# Nanobody variants against a condensation domain-containing protein

The target is a condensation domain-containing protein from Azospirillaceae.

Target sequence: MDISEGSVFRRTTPGKIVETASVLSIANDSVGIPHVRFRVHYERVDTADELRTLALAAFSELFNERVLA

Starting nanobody, numbered sequentially along the chain: DVQLVESGGGLVQAGGSLRLSCAASGFTFSKYFMYWGRQAPGKGREWVSGINKGGNLTAYASSVKGRFTISRDNAKNTLYLQMNNLKPEDTALYYCARVDILDEYRVYHYWGQGTQVTVSS

Predicted complex (target, then binder):
Amino acid sequence: MDISEGSVFRRTTPGKIVETASVLSIANDSVGIPHVRFRVHYERVDTADELRTLALAAFSELFNERVLA
Amino acid sequence: DVQLVESGGGLVQAGGSLRLSCAASGFTFSKYFMYWGRQAPGKGREWVSGINKGGNLTAYASSVKGRFTISRDNAKNTLYLQMNNLKPEDTALYYCARVDILDEYRVYHYWGQGTQVTVSS
Repeated sequence: MDISEGSVFRRTTPGKIVETASVLSIANDSVGIPHVRFRVHYERVDTADELRTLALAAFSELFNERVLA
Repeated sequence: DVQLVESGGGLVQAGGSLRLSCAASGFTFSKYFMYWGRQAPGKGREWVSGINKGGNLTAYASSVKGRFTISRDNAKNTLYLQMNNLKPEDTALYYCARVDILDEYRVYHYWGQGTQVTVSS
């Protein structure tokens, strides 16, 4: 499974909120550390999607469940 | 002692293939996210590919996607990079790195010494 543009991942927070992350891009920062920019959708919560950025390794630890479409 | 030793570099013609290895020692290899980076002459360091602890999630820089495949063998403490359809632009010193995750936003890298890949046209 790849983390790439268009990939969708999921996690359930300790508060039982399901978050779905849609990967928008992977890019290096100025020192060569790869970062994932992604959009978060909060299931069953009436709130707007959120844009976030995490280091690639940190993203993979938090969003470790691939959503098969 | 944490050690990362890359091997498998060399001279190859454009269109050819190489497989790089990174032998890890001095730490529990299976507990770490790992990646490959490269540095071409006169250029900054560029991330190439990454793989999670279990090997089931991978990521690639756009310049290598579809041509390179990262993998790991946790029983042998070894990280691999299969490089196919090599181009002169892939010429660089290739490094593996152990990634320490400090928190959601901060990571630290421990780098190997590198192995040279040279692609002739």

All structures and outcomes here are computed predictions about the interface, not measurements.

## 1. Position 35

Binder Tyr35 only grazes target Gly32 and Pro34. What happens on swapping tyrosine 35 to phenylalanine?

Result: The swap is expected to help, and this variant becomes the template for further swaps. Phe35 rests against target Pro34, probably because a ring without a hydroxyl suits that nonpolar surface.

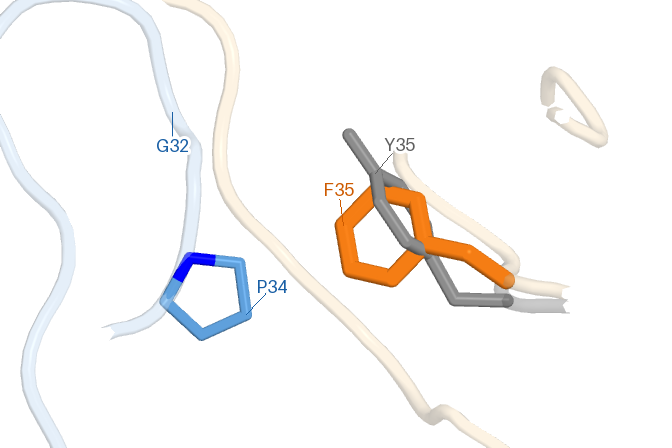
Tyrosine 35 (gray) to phenylalanine (orange), with target Gly32 and Pro34 (blue). In every panel, a dashed line is a polar contact in that particular model; some don't hold up in repeat predictions, and the text doesn't count them.

## 2. Positions 57, 103 and 108

Binder Leu57 contacts target Met1, Phe9 and Asn64, Asp103 brushes target Ala58, and Tyr108 has no lasting contact. What follows from leucine 57 to methionine, aspartate 103 to asparagine and tyrosine 108 to serine?

Result: Binding is predicted to improve, and all three swaps enter the template. Met57 keeps leucine's partners and adds target Ile3 and Ser60, while binder Ala59 also reaches Ile3. Asn103 and Ser108 make no stable contact. Flexible methionine may fit better, but its contribution is not isolated.

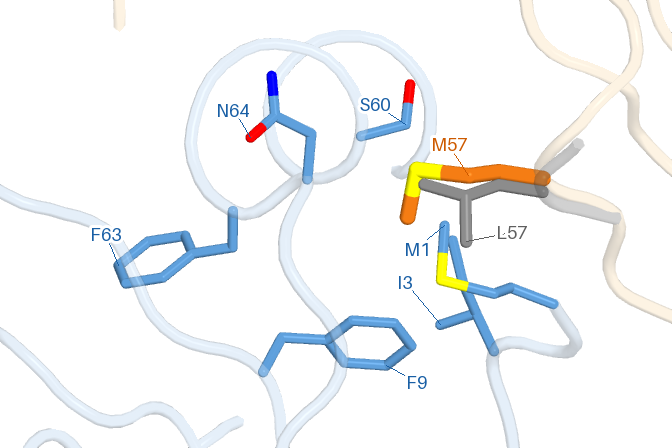
Leucine 57 to methionine, with target Met1, Ile3, Phe9, Ser60 and Asn64.

## 3. Position 105

Binder Tyr105 lightly touches target Arg52. What does tyrosine 105 to aspartate do?

Result: Predicted binding is about the same, so the template stays. Asp105 skims target Leu54 and forms no salt bridge with Arg52, suggesting a peripheral position.

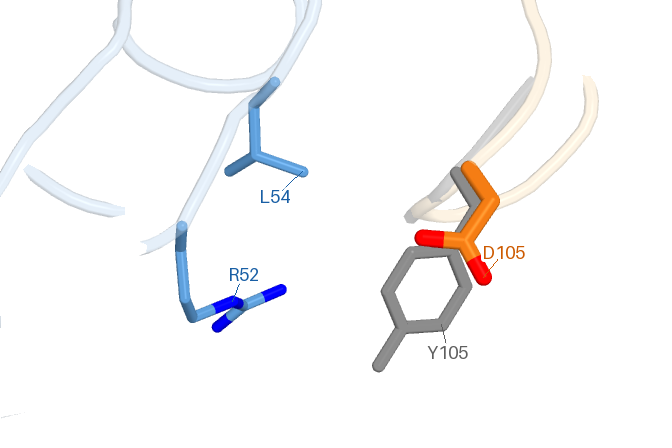
Tyrosine 105 to aspartate, with target Arg52 and Leu54.

## 4. Positions 33, 59 and 109

Binder Phe33 lies against target Leu56 and Ala57, Ala59 against target Ile3 and Leu56, and His109 against target Ile33. What comes of phenylalanine 33 to valine, alanine 59 to isoleucine and histidine 109 to tyrosine?

Result: This variant is far less likely to bind, by the model. It cannot be placed reliably on the target, so contacts offer no explanation.

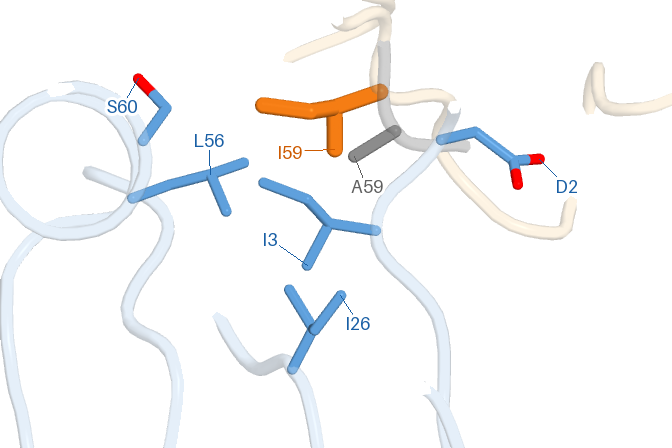
Alanine 59 to isoleucine, with target Ile3, Ile26 and Leu56.

## 5. Position 57

Binder Met57 sits among target Met1, Ile3, Phe9, Ser60 and Asn64. How does methionine 57 to histidine fare?

Result: A much weaker binder is expected. His57 hydrogen-bonds to the backbone of target Asn64 but loses Ser60, and binder Phe35 loses target Ile33. A rigid, polar ring probably suits this largely greasy site poorly.

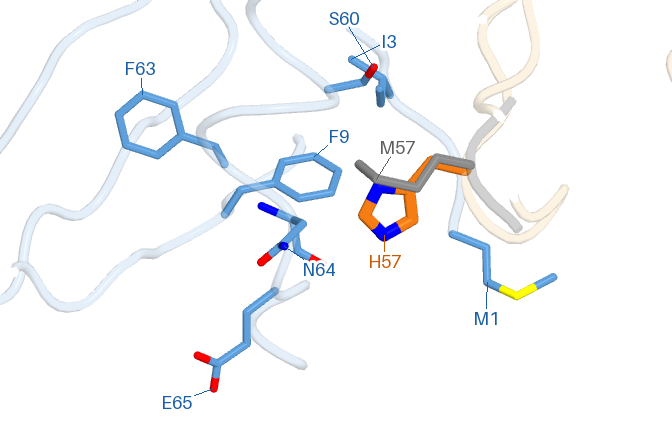
Methionine 57 to histidine, with target Met1, Ile3, Phe9, Ser60 and Asn64.

## 6. Positions 33, 58 and 104

Binder Phe33 covers target Leu56 and Ala57, Thr58 forms backbone hydrogen bonds with target Met1 and Ile3, and Glu104 makes a salt bridge to target Arg52. What about phenylalanine 33 to valine, threonine 58 to isoleucine and glutamate 104 to valine?

Result: Together they are predicted to impair binding severely. Val33 trades target Leu56 for Glu61, while Ile58 keeps the backbone bonds. Val104 meets target Leu54 and Ala58 and bonds to the Ala55 backbone. Losing the aromatic ring and the salt bridge may outweigh these gains.

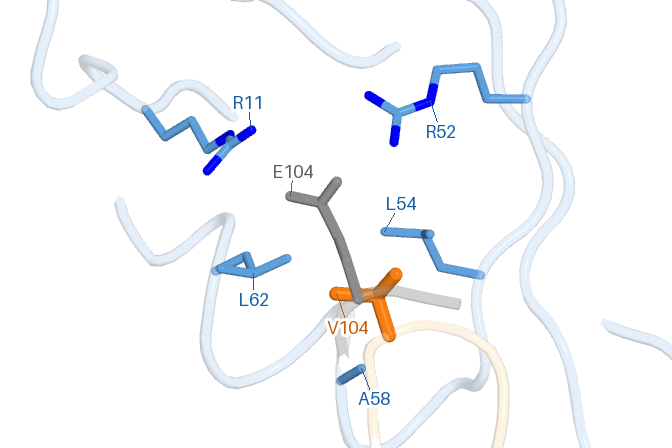
Glutamate 104 to valine, with target Arg52, Leu54 and Ala58.

## 7. Position 109

Binder His109, in CDR3, leans on target Ile33. What is the effect of histidine 109 to alanine?

Result: This is expected to be a much stronger binder, and it becomes the template. Ala109 still touches target Ile33, and binder Trp111 gains target Gly32, although binder Ile101 loses target Glu61. The smaller side chain may let the tryptophan settle against this target segment.

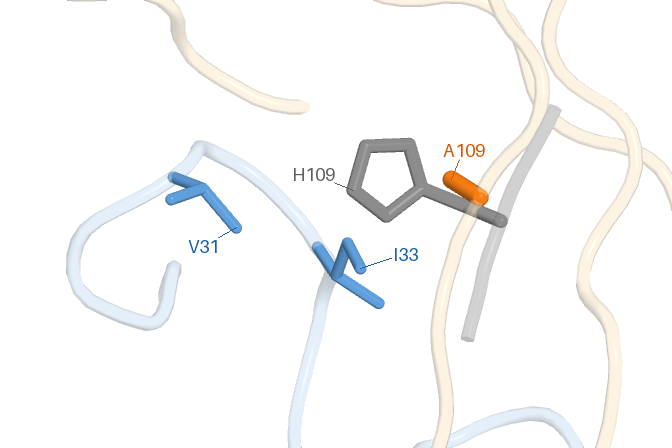
Histidine 109 to alanine, with target Val31 and Ile33.

## 8. Positions 52, 58 and 109

Binder Asn52 grazes target Ser60, Thr58 pairs with the backbone of target Met1 and Ile3, and Ala109 touches target Ile33. What follows from asparagine 52 to leucine, threonine 58 to valine and alanine 109 to isoleucine?

Result: The combination is expected to hurt badly. Leu52 presses on target Ser60, and the other two keep their partners. However, binder Phe35 loses target Ile33, and Met57 loses target Ser60 and Asn64. Added bulk may displace these neighbors.

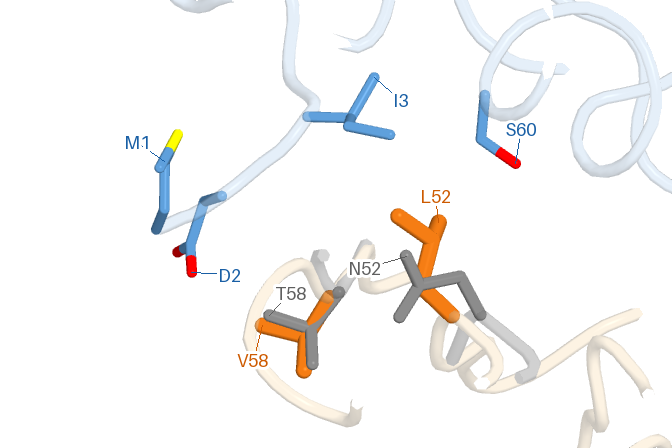
Threonine 58 to valine and asparagine 52 to leucine, with target Met1, Asp2, Ile3 and Ser60.

## 9. Position 35

Binder Phe35 rests on target Ile33 and Pro34. What does phenylalanine 35 to tyrosine do in this template?

Result: By the model, binding becomes far less likely. Tyr35 scarcely reaches target Ile33, while binder Ala109 loses that residue and Trp111 loses target Gly32. As variant 1 suggests, the hydroxyl seems hard to accommodate.

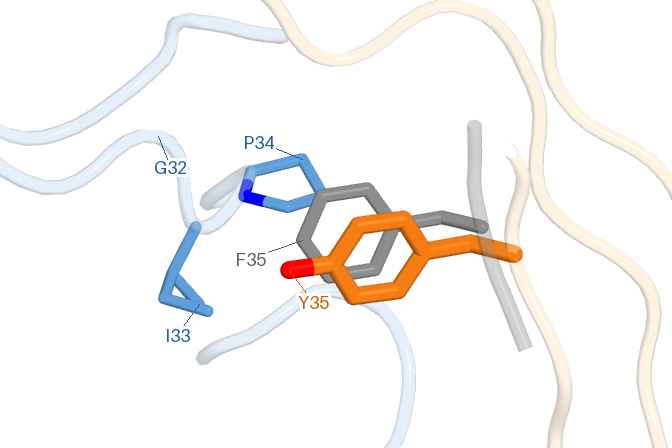
Phenylalanine 35 to tyrosine, with target Gly32, Ile33 and Pro34.

## 10. Positions 33, 35 and 56

Binder Phe33 contacts target Leu56 and Ala57, Phe35 contacts target Ile33 and Pro34, and Asn56 bonds backbone to backbone with target Met1. How do phenylalanine 33 to isoleucine, phenylalanine 35 to valine and asparagine 56 to tryptophan fare?

Result: They are predicted to impair binding greatly. Ile33 exchanges target Leu56 for Glu61, and Val35 has no consistent contact. Trp56 keeps the backbone bond and lies against target Met1 and Asn64, apparently too little to replace both CDR1 rings.

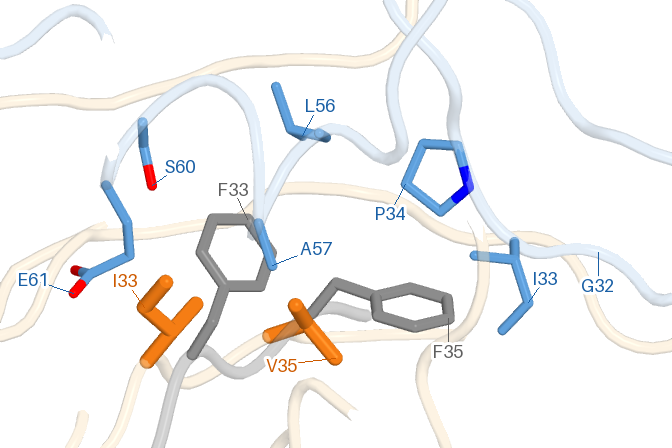
Phenylalanine 33 to isoleucine and phenylalanine 35 to valine, with target Ile33, Pro34, Leu56 and Ala57.

## 11. Position 59

Binder Ala59 sits against target Ile3 and Leu56. What happens with alanine 59 to methionine?

Result: The variant is expected to be a far weaker binder. Met59 keeps both partners, binder Trp47 gains target Leu56, and Glu104 loses target Leu62. These contacts hardly explain the drop, though crowding is plausible.

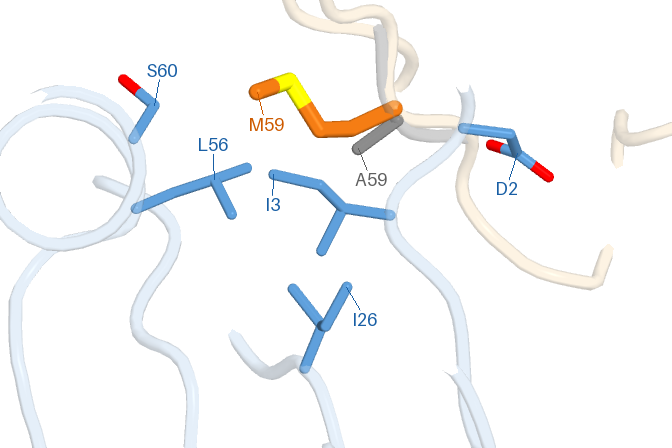
Alanine 59 to methionine, with target Ile3, Ile26 and Leu56.

## 12. Positions 33, 105 and 109

Binder Phe33 covers target Leu56 and Ala57, Tyr105 brushes target Arg52 and Leu54, and Ala109 meets target Ile33. What about phenylalanine 33 to leucine, tyrosine 105 to histidine and alanine 109 to tyrosine?

Result: The model makes this variant much less likely to bind. Leu33 shifts from target Leu56 to Glu61, His105 gains a backbone hydrogen bond with target His35, and Tyr109 only skims target Gly32 through Pro34. Poorer packing at binder positions 33 and 109 may be responsible.

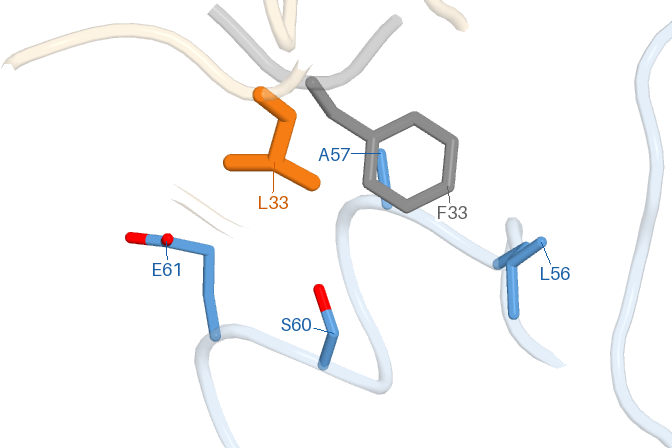
Phenylalanine 33 to leucine, with target Leu56, Ala57 and Glu61.

## 13. Position 101

Binder Ile101 touches Ala57 on the target helix. What does isoleucine 101 to histidine do?

Result: Little change in binding is expected, and the template stands. His101 contacts target Ala57 and Ala58, perhaps offsetting losses elsewhere: binder Glu104 no longer bridges to target Arg52, and Trp111 leaves target Ile33.

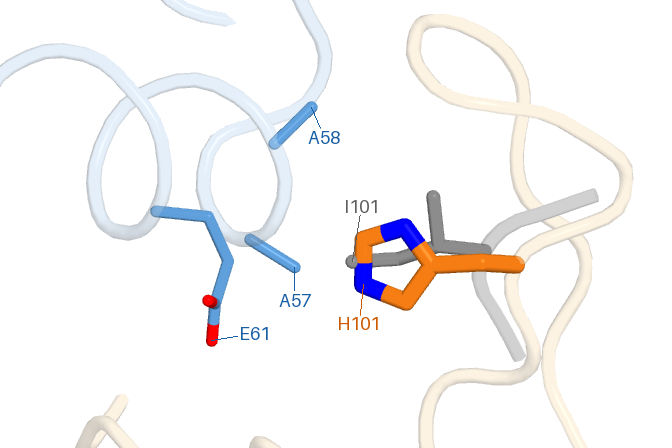
Isoleucine 101 to histidine, with target Ala57, Ala58 and Glu61.

## 14. Position 58

Binder Thr58 shares backbone hydrogen bonds with target Met1 and Ile3. How does threonine 58 to tyrosine fare?

Result: The swap is expected to be roughly neutral and is not kept. Tyr58 preserves the bonds and adds packing against target Met1 and Asp2, with no evident benefit.

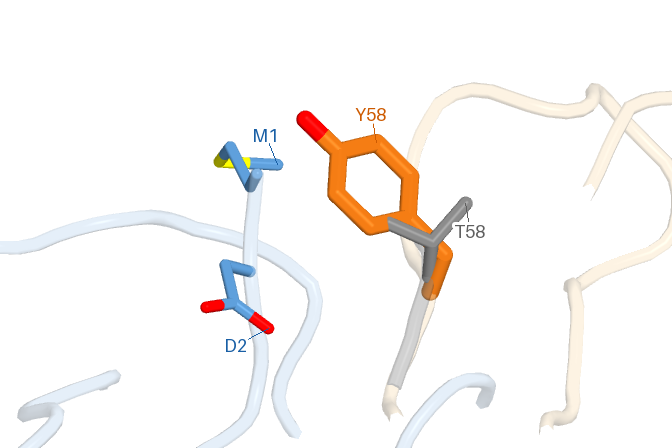
Threonine 58 to tyrosine, with target Met1 and Asp2.

## 15. Position 58

Given the same backbone pairing at binder Thr58, what follows from threonine 58 to arginine?

Result: Predicted binding hardly moves, so threonine stays. Arg58 keeps the pairing, though binder Lys65 loses its salt bridge to target Asp2. Position 58 appears to work mainly through its backbone.

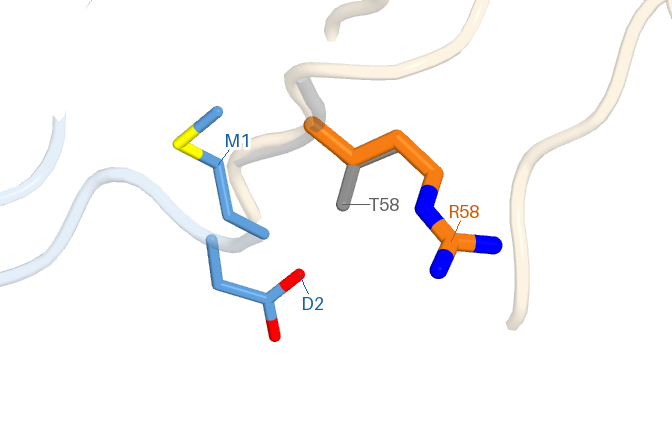
Threonine 58 to arginine, with target Met1 and Asp2.

## 16. Positions 33, 35 and 99

Binder Phe33 meets target Leu56 and Ala57, Phe35 meets target Ile33 and Pro34, and Val99 meets target Ala57. What comes of phenylalanine 33 to glycine, phenylalanine 35 to tyrosine and valine 99 to methionine?

Result: These swaps are expected to hurt greatly. Gly33 merely grazes target Glu61, which loses its salt bridge to binder Lys53. Tyr35 hydrogen-bonds to the backbone of target Gly32, and Met99 adds target Ile33, but neither seems to compensate for the lost packing.

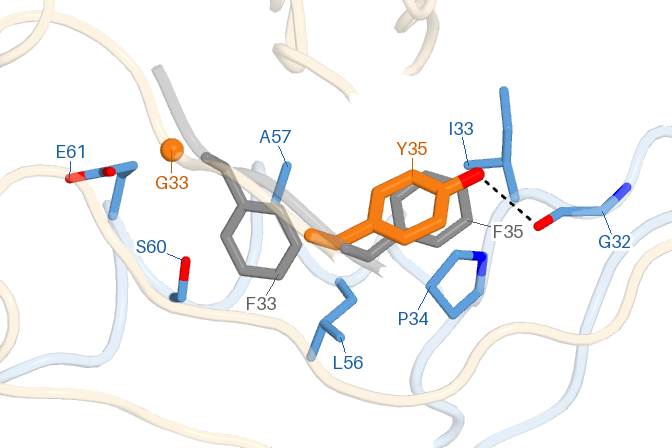
Phenylalanine 35 to tyrosine and phenylalanine 33 to glycine, with target Gly32, Pro34, Leu56 and Glu61.

## 17. Positions 33, 58 and 104

Binder Phe33 lies on target Leu56 and Ala57, Thr58 pairs with target Met1 and Ile3, and Glu104 engages target Arg52 and Leu62. What about phenylalanine 33 to valine, threonine 58 to alanine and glutamate 104 to methionine?

Result: Binding is predicted to be severely impaired, and no dependable arrangement of the complex emerges. Like variant 6, this one removes both a ring and a charge, which may be why.

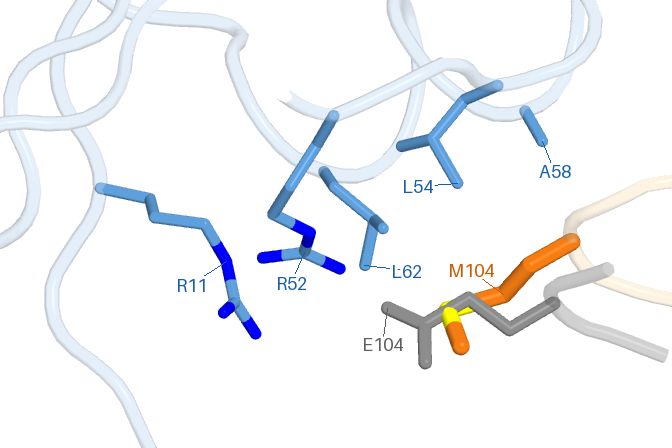
Glutamate 104 to methionine, with target Arg52, Leu54 and Leu62.

## What the predictions favor

The best design is variant 7, expected to be a far stronger binder than the start. It carries Phe35, Met57, Asn103, Ser108 and Ala109.

Final sequence: DVQLVESGGGLVQAGGSLRLSCAASGFTFSKYFMFWGRQAPGKGREWVSGINKGGNMTAYASSVKGRFTISRDNAKNTLYLQMNNLKPEDTALYYCARVDILNEYRVSAYWGQGTQVTVSS

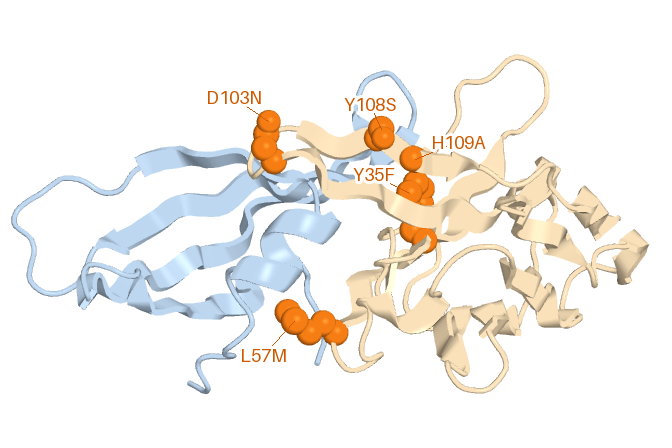
The final complex, with the target pale blue, the binder pale orange and the changed side chains as orange spheres.

The predictions favor nonpolar side chains of well-matched size. Against target Ile33 and Pro34, that means phenylalanine at binder position 35, with a small alanine at 109. Around target Ile3, it means flexible methionine at 57 and alanine at 59. Binder Phe33 on the target helix looks worth keeping, although it is only ever replaced alongside other swaps.

The modelled interface also rests on backbone pairing at binder positions 56 and 58, packing by framework Trp47 and Trp111, and salt bridges from Lys53 and Glu104 to target Glu61 and Arg52, respectively. Binder positions 58, 101 and 105 tolerate the single swaps tried. The predictions argue against tyrosine at 35, histidine at 57, bulk at 59 or 109, and probably removing the ring at 33.